Shaping a minibinder against the DNA/RNA-binding protein Alba

A tyrosine at the end of a helix was the landmark of this site. It offered a partner an aromatic ring to lean on, along with a hydroxyl and a backbone for hydrogen bonds, and beside it lay a hydrophobic helical surface rimmed with charges. It belonged to our target, the DNA/RNA-binding protein Alba from unclassified Methanomassiliicoccales.

The target sequence: MFEGNVMFVGKKPIMSYVLTAVPKLEELGGLTVRARGMSISKAVDIALILQDRYVKECHIDAIDIRTEVLDGENGEKVKVSSIEIRLSSPVTTAK

The starting design, a helical minibinder of 91 residues: SGEGYRRLIRILRELRDAVRAGADEDTIMEILIKIHNQHEENRDGAEGNPEESRKVQRILEIFKRVQLRLKHGENPEEYIEQMIEVAREVA

A model of the two together, with the target as the first chain:
């Protein structure tokens, strides 16, 4: 699910990703949400729920979409859509 | 109505018991999702009531502290009890 401050979106429920991401975004001040293909809309939902409900001070700093080329069977190239959503938040935790 | 907050209290006690029992991460996550879902239902029900909405927002802020403690492997019970106390004030 995580590599550093990058979260890869898969088949788990959206709220699993959101709840895992909240402490990470608040603690690190940044989080990148990545997804491919069918998971792209889920990544957008996750980012918006974080901003709208949980970490209201966070900002969507960048949205990068691109075509990724992956190796298919027999050496064929397979193109997939991908998204990368970069979030930032002030690193200020009230005690 | 107070039923949503009483239900939230029951789920919070479930979380406390699971933490005490050393439940695995998947079990803890399932309970956290239940808390989130009940909190969102209570938030929707509090729409248009500033006093209730403020208490609902405070519950969310404490819930973030619970999540942080759990991420760090620290005991979250102090914050679970605080959530229960605020929920009782609304119920």
């Amino acid at each position: 699910m995580f590599e550093g401050n990058v979260m890869f979106v898969g088949k788990k429920p959206i709220m699993s990703y959101v709840l895992t991401a909240v402490p990470k975004l608040e603690e690190l001040g940044g989080l990148t949400v990545r997804a491919r293909g069918m998971s792209i809309s889920k990544a957008v939902d996750i980012a918006l729920i974080l901003q709208d409900r949980y970490v209201k001070e966070c900002h969507i700093d960048a949205i990068d979409i691109r075509t990724e080329v992956l190796d298919g069977e027999n050496g064929e190239k397979v193109k997939v859509s991908s998204i990368e959503i970069r979030l930032s938040s002030p690193v200020t935790t009230a005690k | 109505s107070g039923e949503g907050y009483r239900r939230l209290i029951r789920i919070l006690r479930e979380l406390r018991d699971a933490v005490r029992a050393g439940a695995d991460e998947d079990t803890i996550m399932e309970i956290l999702i239940k808390i989130h879902n009940q909190h969102e239902e209570n938030r929707d029900g509090a729409e248009g009531n500033p006093e209730e909405s403020r208490k609902v927002q405070r519950i969310l802020e404490i819930f973030k502290r619970v999540q942080l403690r759990l991420k760090h492997g620290e005991n979250p019970e102090e914050y679970i009890e605080q959530m229960i106390e605020v929920a009782r004030e609304v119920a």

All structures and binding outcomes here were computed predictions, with nothing measured at the bench.

The binder began with its second and third helices against Alba. From helix 2, Met29 and Ile33 covered the target's Leu19, His36 hydrogen-bonded to that landmark tyrosine, Tyr54, and Glu40 paired with Alba's Arg53. From helix 3, Leu60, Phe63, Lys64, Gln67, Lys71 and His72 followed the target surface from Tyr54 past Pro23 to Glu27. Each candidate was made from the best design so far, which I'll call the reference, and compared with it.

The first candidate, K64R, ranked worse. In helix 3, the binder's Lys64 had lain against Alba's Val22, Glu26 and Tyr54, forming a salt bridge with the glutamate and a hydrogen bond to the tyrosine's backbone. With arginine there, the binder could not be placed reliably. The charge was the same, so perhaps the broad guanidinium group fitted poorly where lysine's compact tip had served both partners. Lysine stayed.

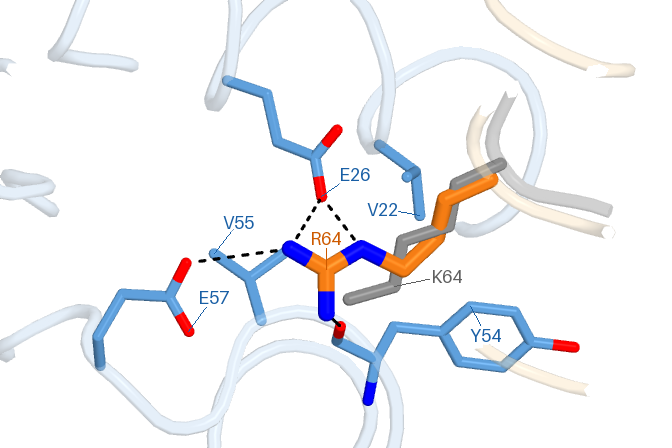
K64R, with the old side chain in gray, the new one in orange, and the target's Val22, Glu26, Tyr54, Val55 and Glu57 in blue. These views use one predicted model apiece and draw its polar contacts as dashes; a bond that most other predictions lack is treated as absent in the text.

With M29S+Q67M, predicted binding was reduced. The binder's Met29 had rested on Alba's Ser16 and Leu19, and its Gln67 on Alba's Pro23, but the new complex was too uncertain to read. Shrinking methionine to serine may have uncovered part of the hydrophobic surface. Because the changes came together, neither could be blamed alone, and both were dropped.

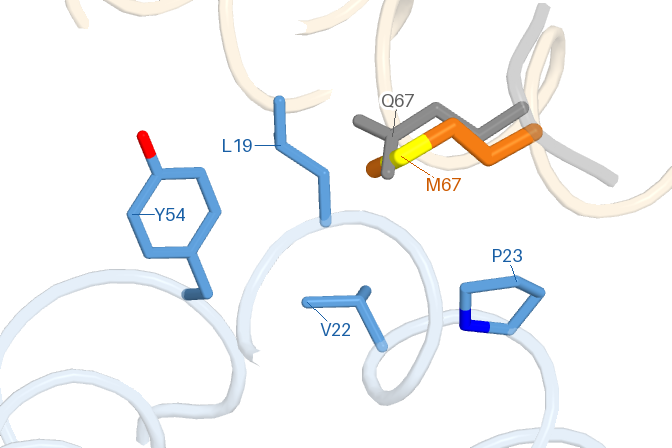
The Q67M change, shown with Alba's Leu19, Val22, Pro23 and Tyr54.

K71M ranked far higher and became the reference. Toward the end of helix 3, Lys71 had touched the target's Pro23 and made a salt bridge with Glu27, but it also held a positive charge near Alba's Lys24. Methionine settled against all three residues. The likely lesson was that a salt bridge can be worth giving up when a neutral side chain relieves repulsion and covers the carbon-rich parts of charged neighbours.

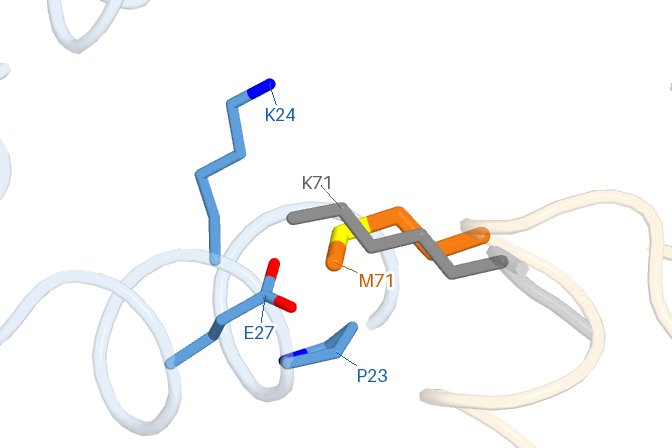
K71M beside the target's Pro23, Lys24 and Glu27.

Next came Q67W, which sharply reduced predicted binding. In the new reference, the binder's Gln67 sat against Alba's Val22 and Pro23. Tryptophan left no trustworthy arrangement of the two proteins and was discarded. Its large, rigid rings probably needed more room than the facing helices allowed.

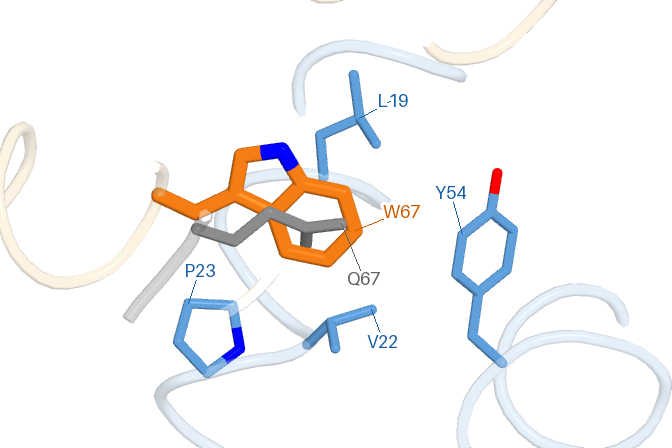
Q67W with the target's Leu19, Val22, Pro23 and Tyr54.

Q67H, at the same position, also ranked far lower. Again the binder's placement became uncertain, so nothing could be said about what replaced glutamine's contacts with Alba's Val22 and Pro23. Histidine is much smaller than tryptophan, which suggested that a flat, stiff ring was a problem here, beyond bulk alone. The reference kept its glutamine.

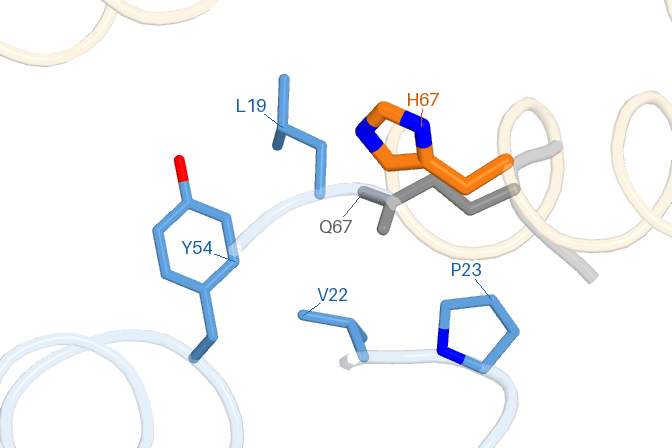
Q67H with Alba's Leu19, Val22, Pro23 and Tyr54.

The change H39R improved predicted binding and was carried forward. His39, in the binder's helix 2, had made no consistent contact with Alba, whereas arginine formed a hydrogen bond to the target's Tyr54. Its longer side chain apparently brought a hydrogen-bond donor across a gap that histidine could not span.

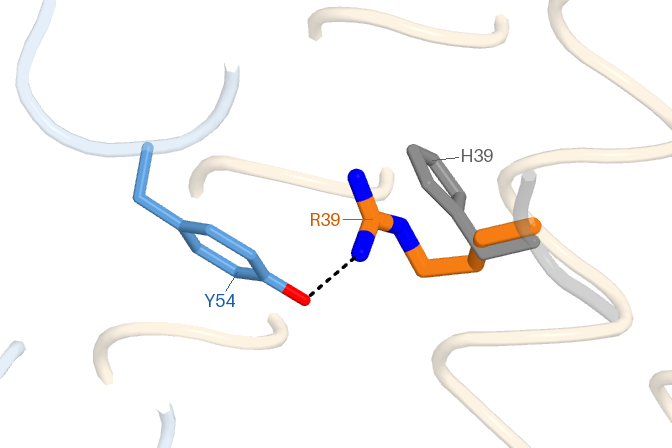
H39R and the target's Tyr54.

One turn along that helix, R43D ranked far worse. The binder's Arg43 had leaned on Alba's Arg53 while sitting near the positive charges of both Arg53 and Lys56. On charge alone, an acid should have suited the spot, yet aspartate only grazed Arg53. It was probably too short to profit from the attraction, and aspartate also tends to weaken helices. Arginine remained.

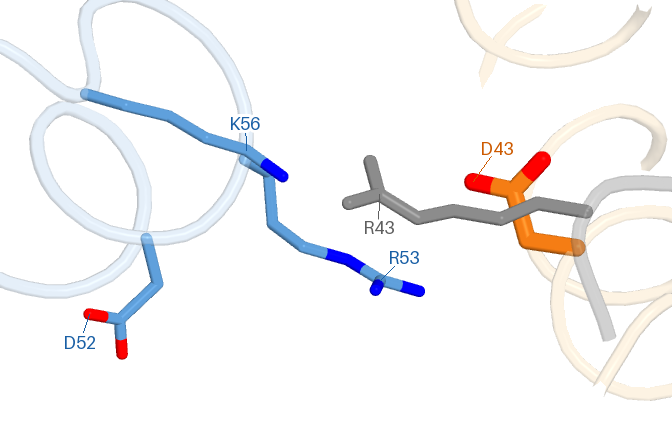
R43D near the target's Asp52, Arg53 and Lys56.

Predicted binding was greatly reduced by R39P. The change removed the binder arginine that had bonded to Alba's Tyr54, and no dependable complex emerged. Proline also lacks the backbone amide hydrogen that a helix relies on, so it may have distorted helix 2 as well. It was not kept.

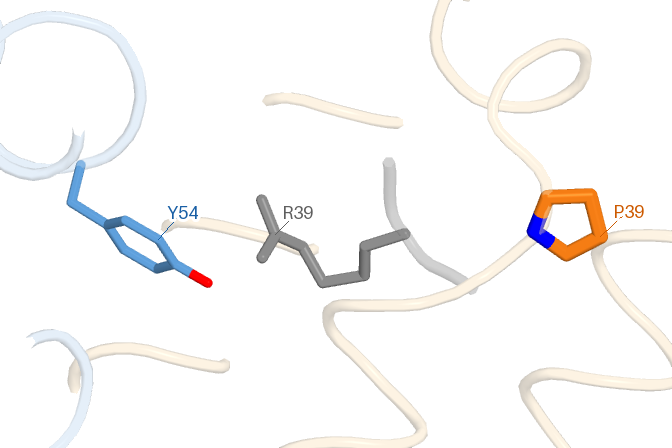
R39P, laid onto the earlier design's pose, with the target's Tyr54.

The candidate carrying E40W ranked far below the reference. Glu40, on helix 2, had formed a salt bridge with Alba's Arg53, and with tryptophan the binding geometry was left in doubt. Loss of the charge pair was a plausible cause, though crowding by the large ring could have contributed. Glutamate stayed in place.

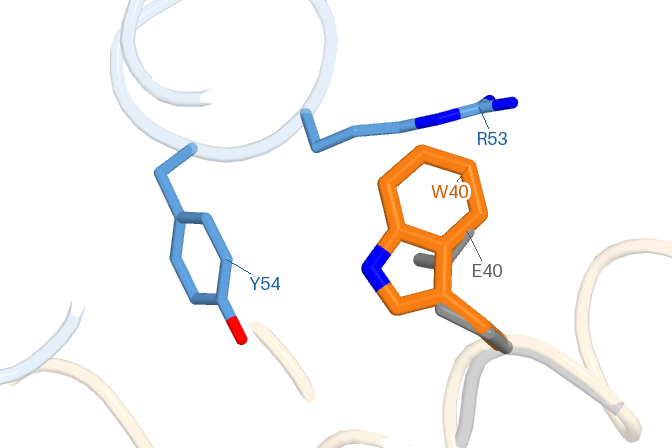
E40W, superimposed on the earlier design's pose, with Alba's Arg53 and Tyr54.

I62L+Q67L, both in helix 3, brought a large improvement in predicted binding. Binder position 62 had no lasting contact with the target before or after. Leu67 kept glutamine's contacts with Alba's Val22 and Pro23 and added Leu19, while over on helix 2, Arg39 now also lay against the target's Tyr54. A branched, nonpolar side chain seemed to fill this hydrophobic patch better than a polar amide or a rigid ring. That made Leu67 the likelier source of the gain, but an indirect effect of Leu62 could not be excluded. Both entered the reference.

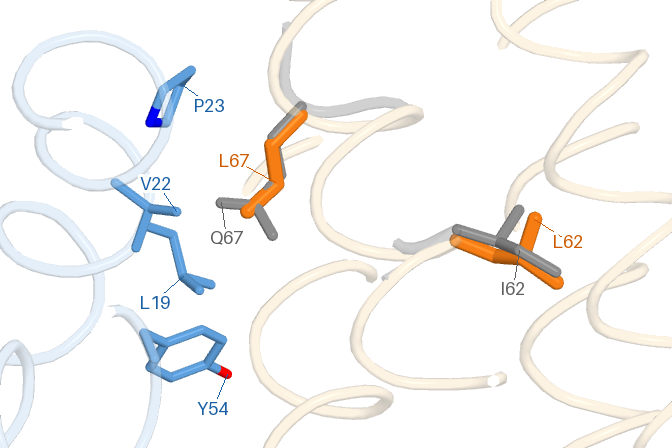
I62L+Q67L, shown with the target's Leu19, Val22, Pro23 and Tyr54.

L68M left predicted binding essentially unchanged. The binder's Leu68, in helix 3, already touched Alba's Pro23, and methionine held that contact while extending to Glu27. The extra reach toward the polar rim seemed to be worth little, and leucine was retained.

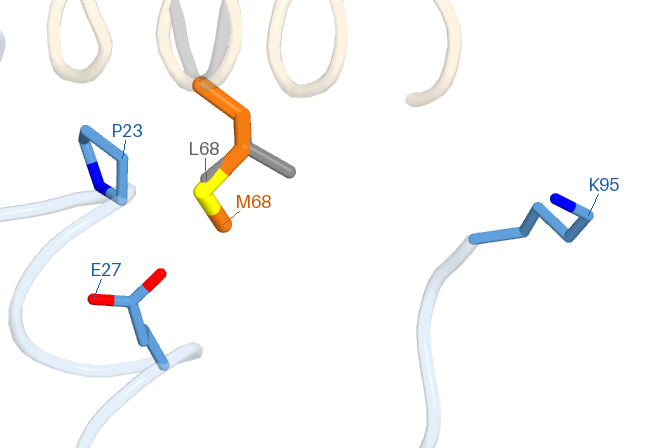
L68M with Alba's Pro23, Glu27 and Lys95.

R43Y ranked about level with the reference. Tyrosine removed the binder's positive charge from the neighbourhood of Alba's Arg53 and Lys56, and rested against Arg53. This suggested that the repulsion had cost little, perhaps because flexible side chains at the edge of an interface can move apart in water. The change was not adopted.

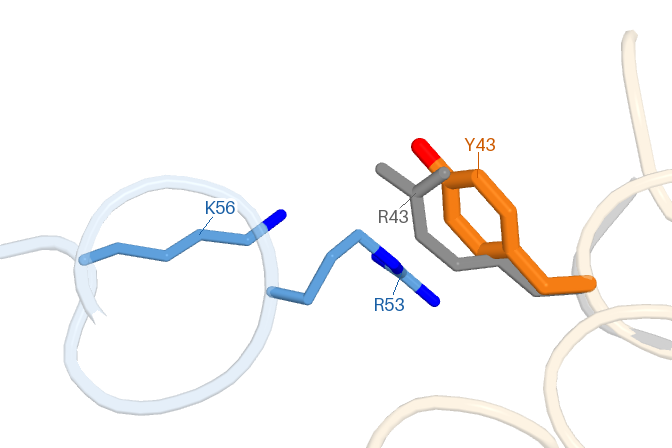
R43Y beside the target's Arg53 and Lys56.

With Y5H, the ranking hardly moved. This position lay in the binder's helix 1, where neither tyrosine nor histidine engaged Alba in any regular way, consistent with a change that left the interface alone. Tyr5 stayed.

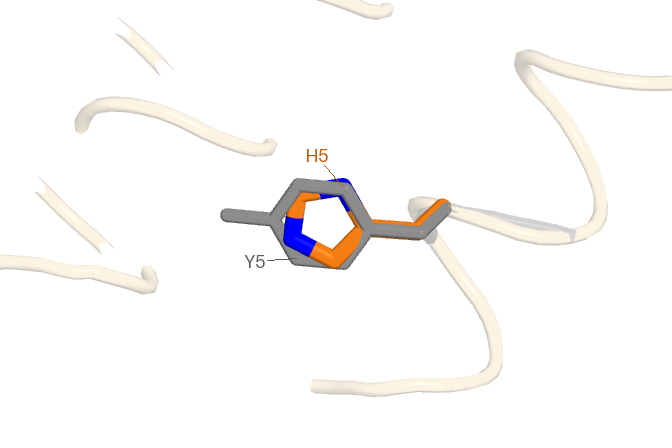
Y5H, with no target residue close enough to be drawn.

R65D made no appreciable difference to predicted binding either. Although it sat next to Lys64 in the binder's helix 3, position 65 had no persistent target contact with either side chain. Consecutive residues point in different directions around a helix, which probably explained why even a charge reversal was tolerated. The reference stood.

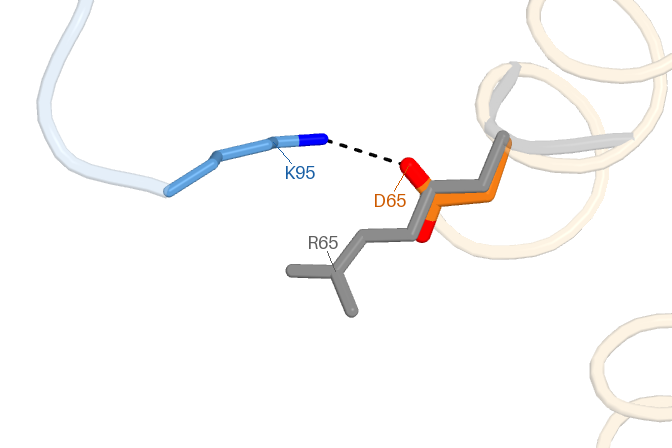
R65D and the target's Lys95.

For L67A+M71Y, the ranking fell a long way. The binder's Leu67 had nestled among Alba's Leu19, Val22 and Pro23, whereas alanine merely brushed Leu19 and Pro23. Met71 had covered the target's Pro23 and Lys24; tyrosine still met the proline and hydrogen-bonded to the lysine. Elsewhere on the binder, Arg39 lost its packing against Alba's Tyr54, Lys64 its packing against Glu26, and His72 its hydrogen bond to Glu27. A hollow at one position and a bulkier ring at the other may have shifted the binder, but their shares could not be separated. Neither change was kept.

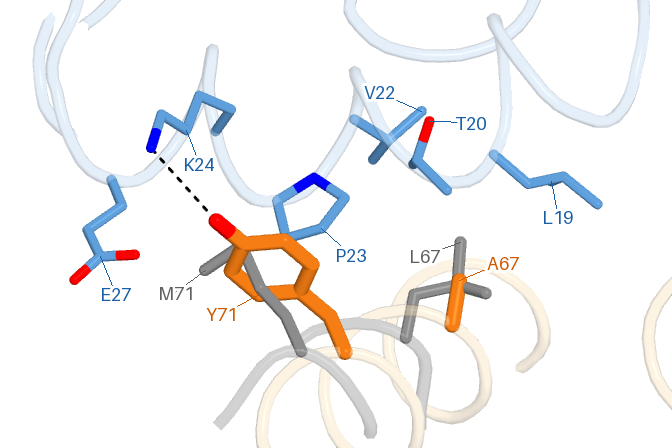
L67A+M71Y with Alba's Leu19, Thr20, Val22, Pro23, Lys24 and Glu27.

H36A+R43E, both in helix 2, ranked about the same as the reference. His36 had contacted Alba's Met15 and Tyr54 and hydrogen-bonded to the tyrosine, while alanine touched the target's Leu19 instead. Glu43 formed salt bridges with Alba's Arg53 and Lys56, which the shorter aspartate had not done in an earlier design. Nearby contacts rearranged too. The binder's Ile33 reached the target's Ser16, Glu40 gained a backbone hydrogen bond with Arg53 and a hydrogen bond to Tyr54, and Arg39 lost its own bond to that tyrosine. Gains may have offset losses, or each change may have mattered little, and the pair was not carried forward.

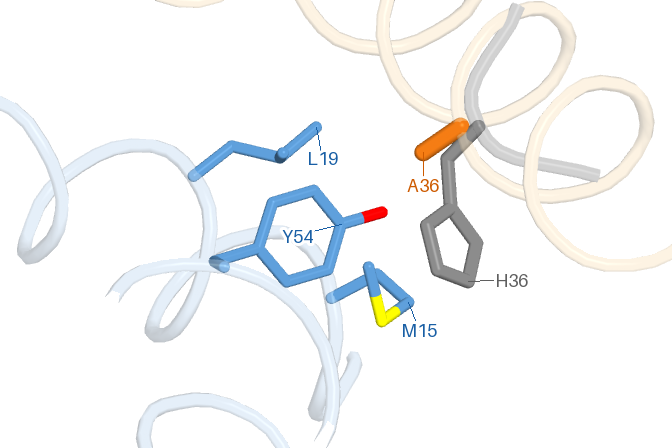
The H36A change, shown with the target's Met15, Leu19 and Tyr54.

The best design overall was therefore H39R+I62L+Q67L+K71M. It ranked far higher than the starting design, and its interface was predicted with confidence.

Its sequence: SGEGYRRLIRILRELRDAVRAGADEDTIMEILIKIHNQREENRDGAEGNPEESRKVQRILELFKRVLLRLMHGENPEEYIEQMIEVAREVA

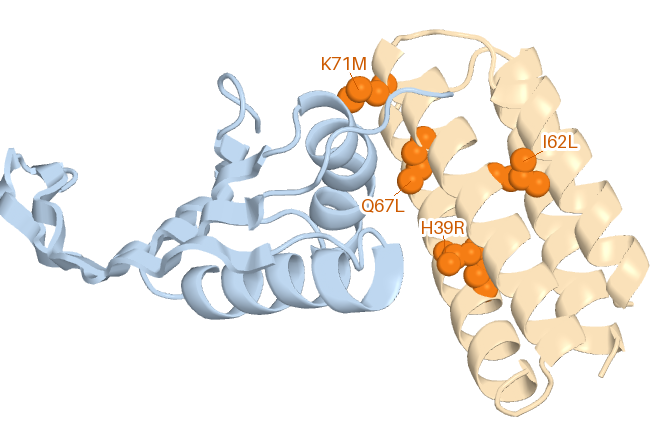
The whole final complex, with Alba in pale blue, the binder in pale orange, and the side chains that differ from the start as orange spheres.

So what did Alba want from a binder? Along helix 3, the predictions favored medium-sized nonpolar side chains: methionine at 71, over the target's Pro23 and Lys24, and leucine at 67, among Leu19, Val22 and Pro23, though that leucine was only tested alongside Leu62. The binder's Met29, Ile33, Leu60, Phe63 and Leu68 completed the modelled hydrophobic face. Around it, the predictions favored polar side chains with the reach to meet a partner: arginine at 39 for Alba's Tyr54, glutamate at 40 for Arg53, and lysine at 64 for Glu26 and the Tyr54 backbone. The binder's His36 and His72 added hydrogen bonds, although His36 could give way to alanine when Glu43 came with it.

Binder positions 5, 65 and 68 tolerated the changes tried, and 43 accepted several longer side chains. The predictions argued against aromatic rings at 67, arginine at 64, proline at 39, tryptophan at 40 and aspartate at 43, and against the pairs M29S+Q67M and L67A+M71Y. Above all, they favored a snug, nonpolar fit around Alba's Pro23, backed by polar side chains that reached Tyr54 and its charged neighbours.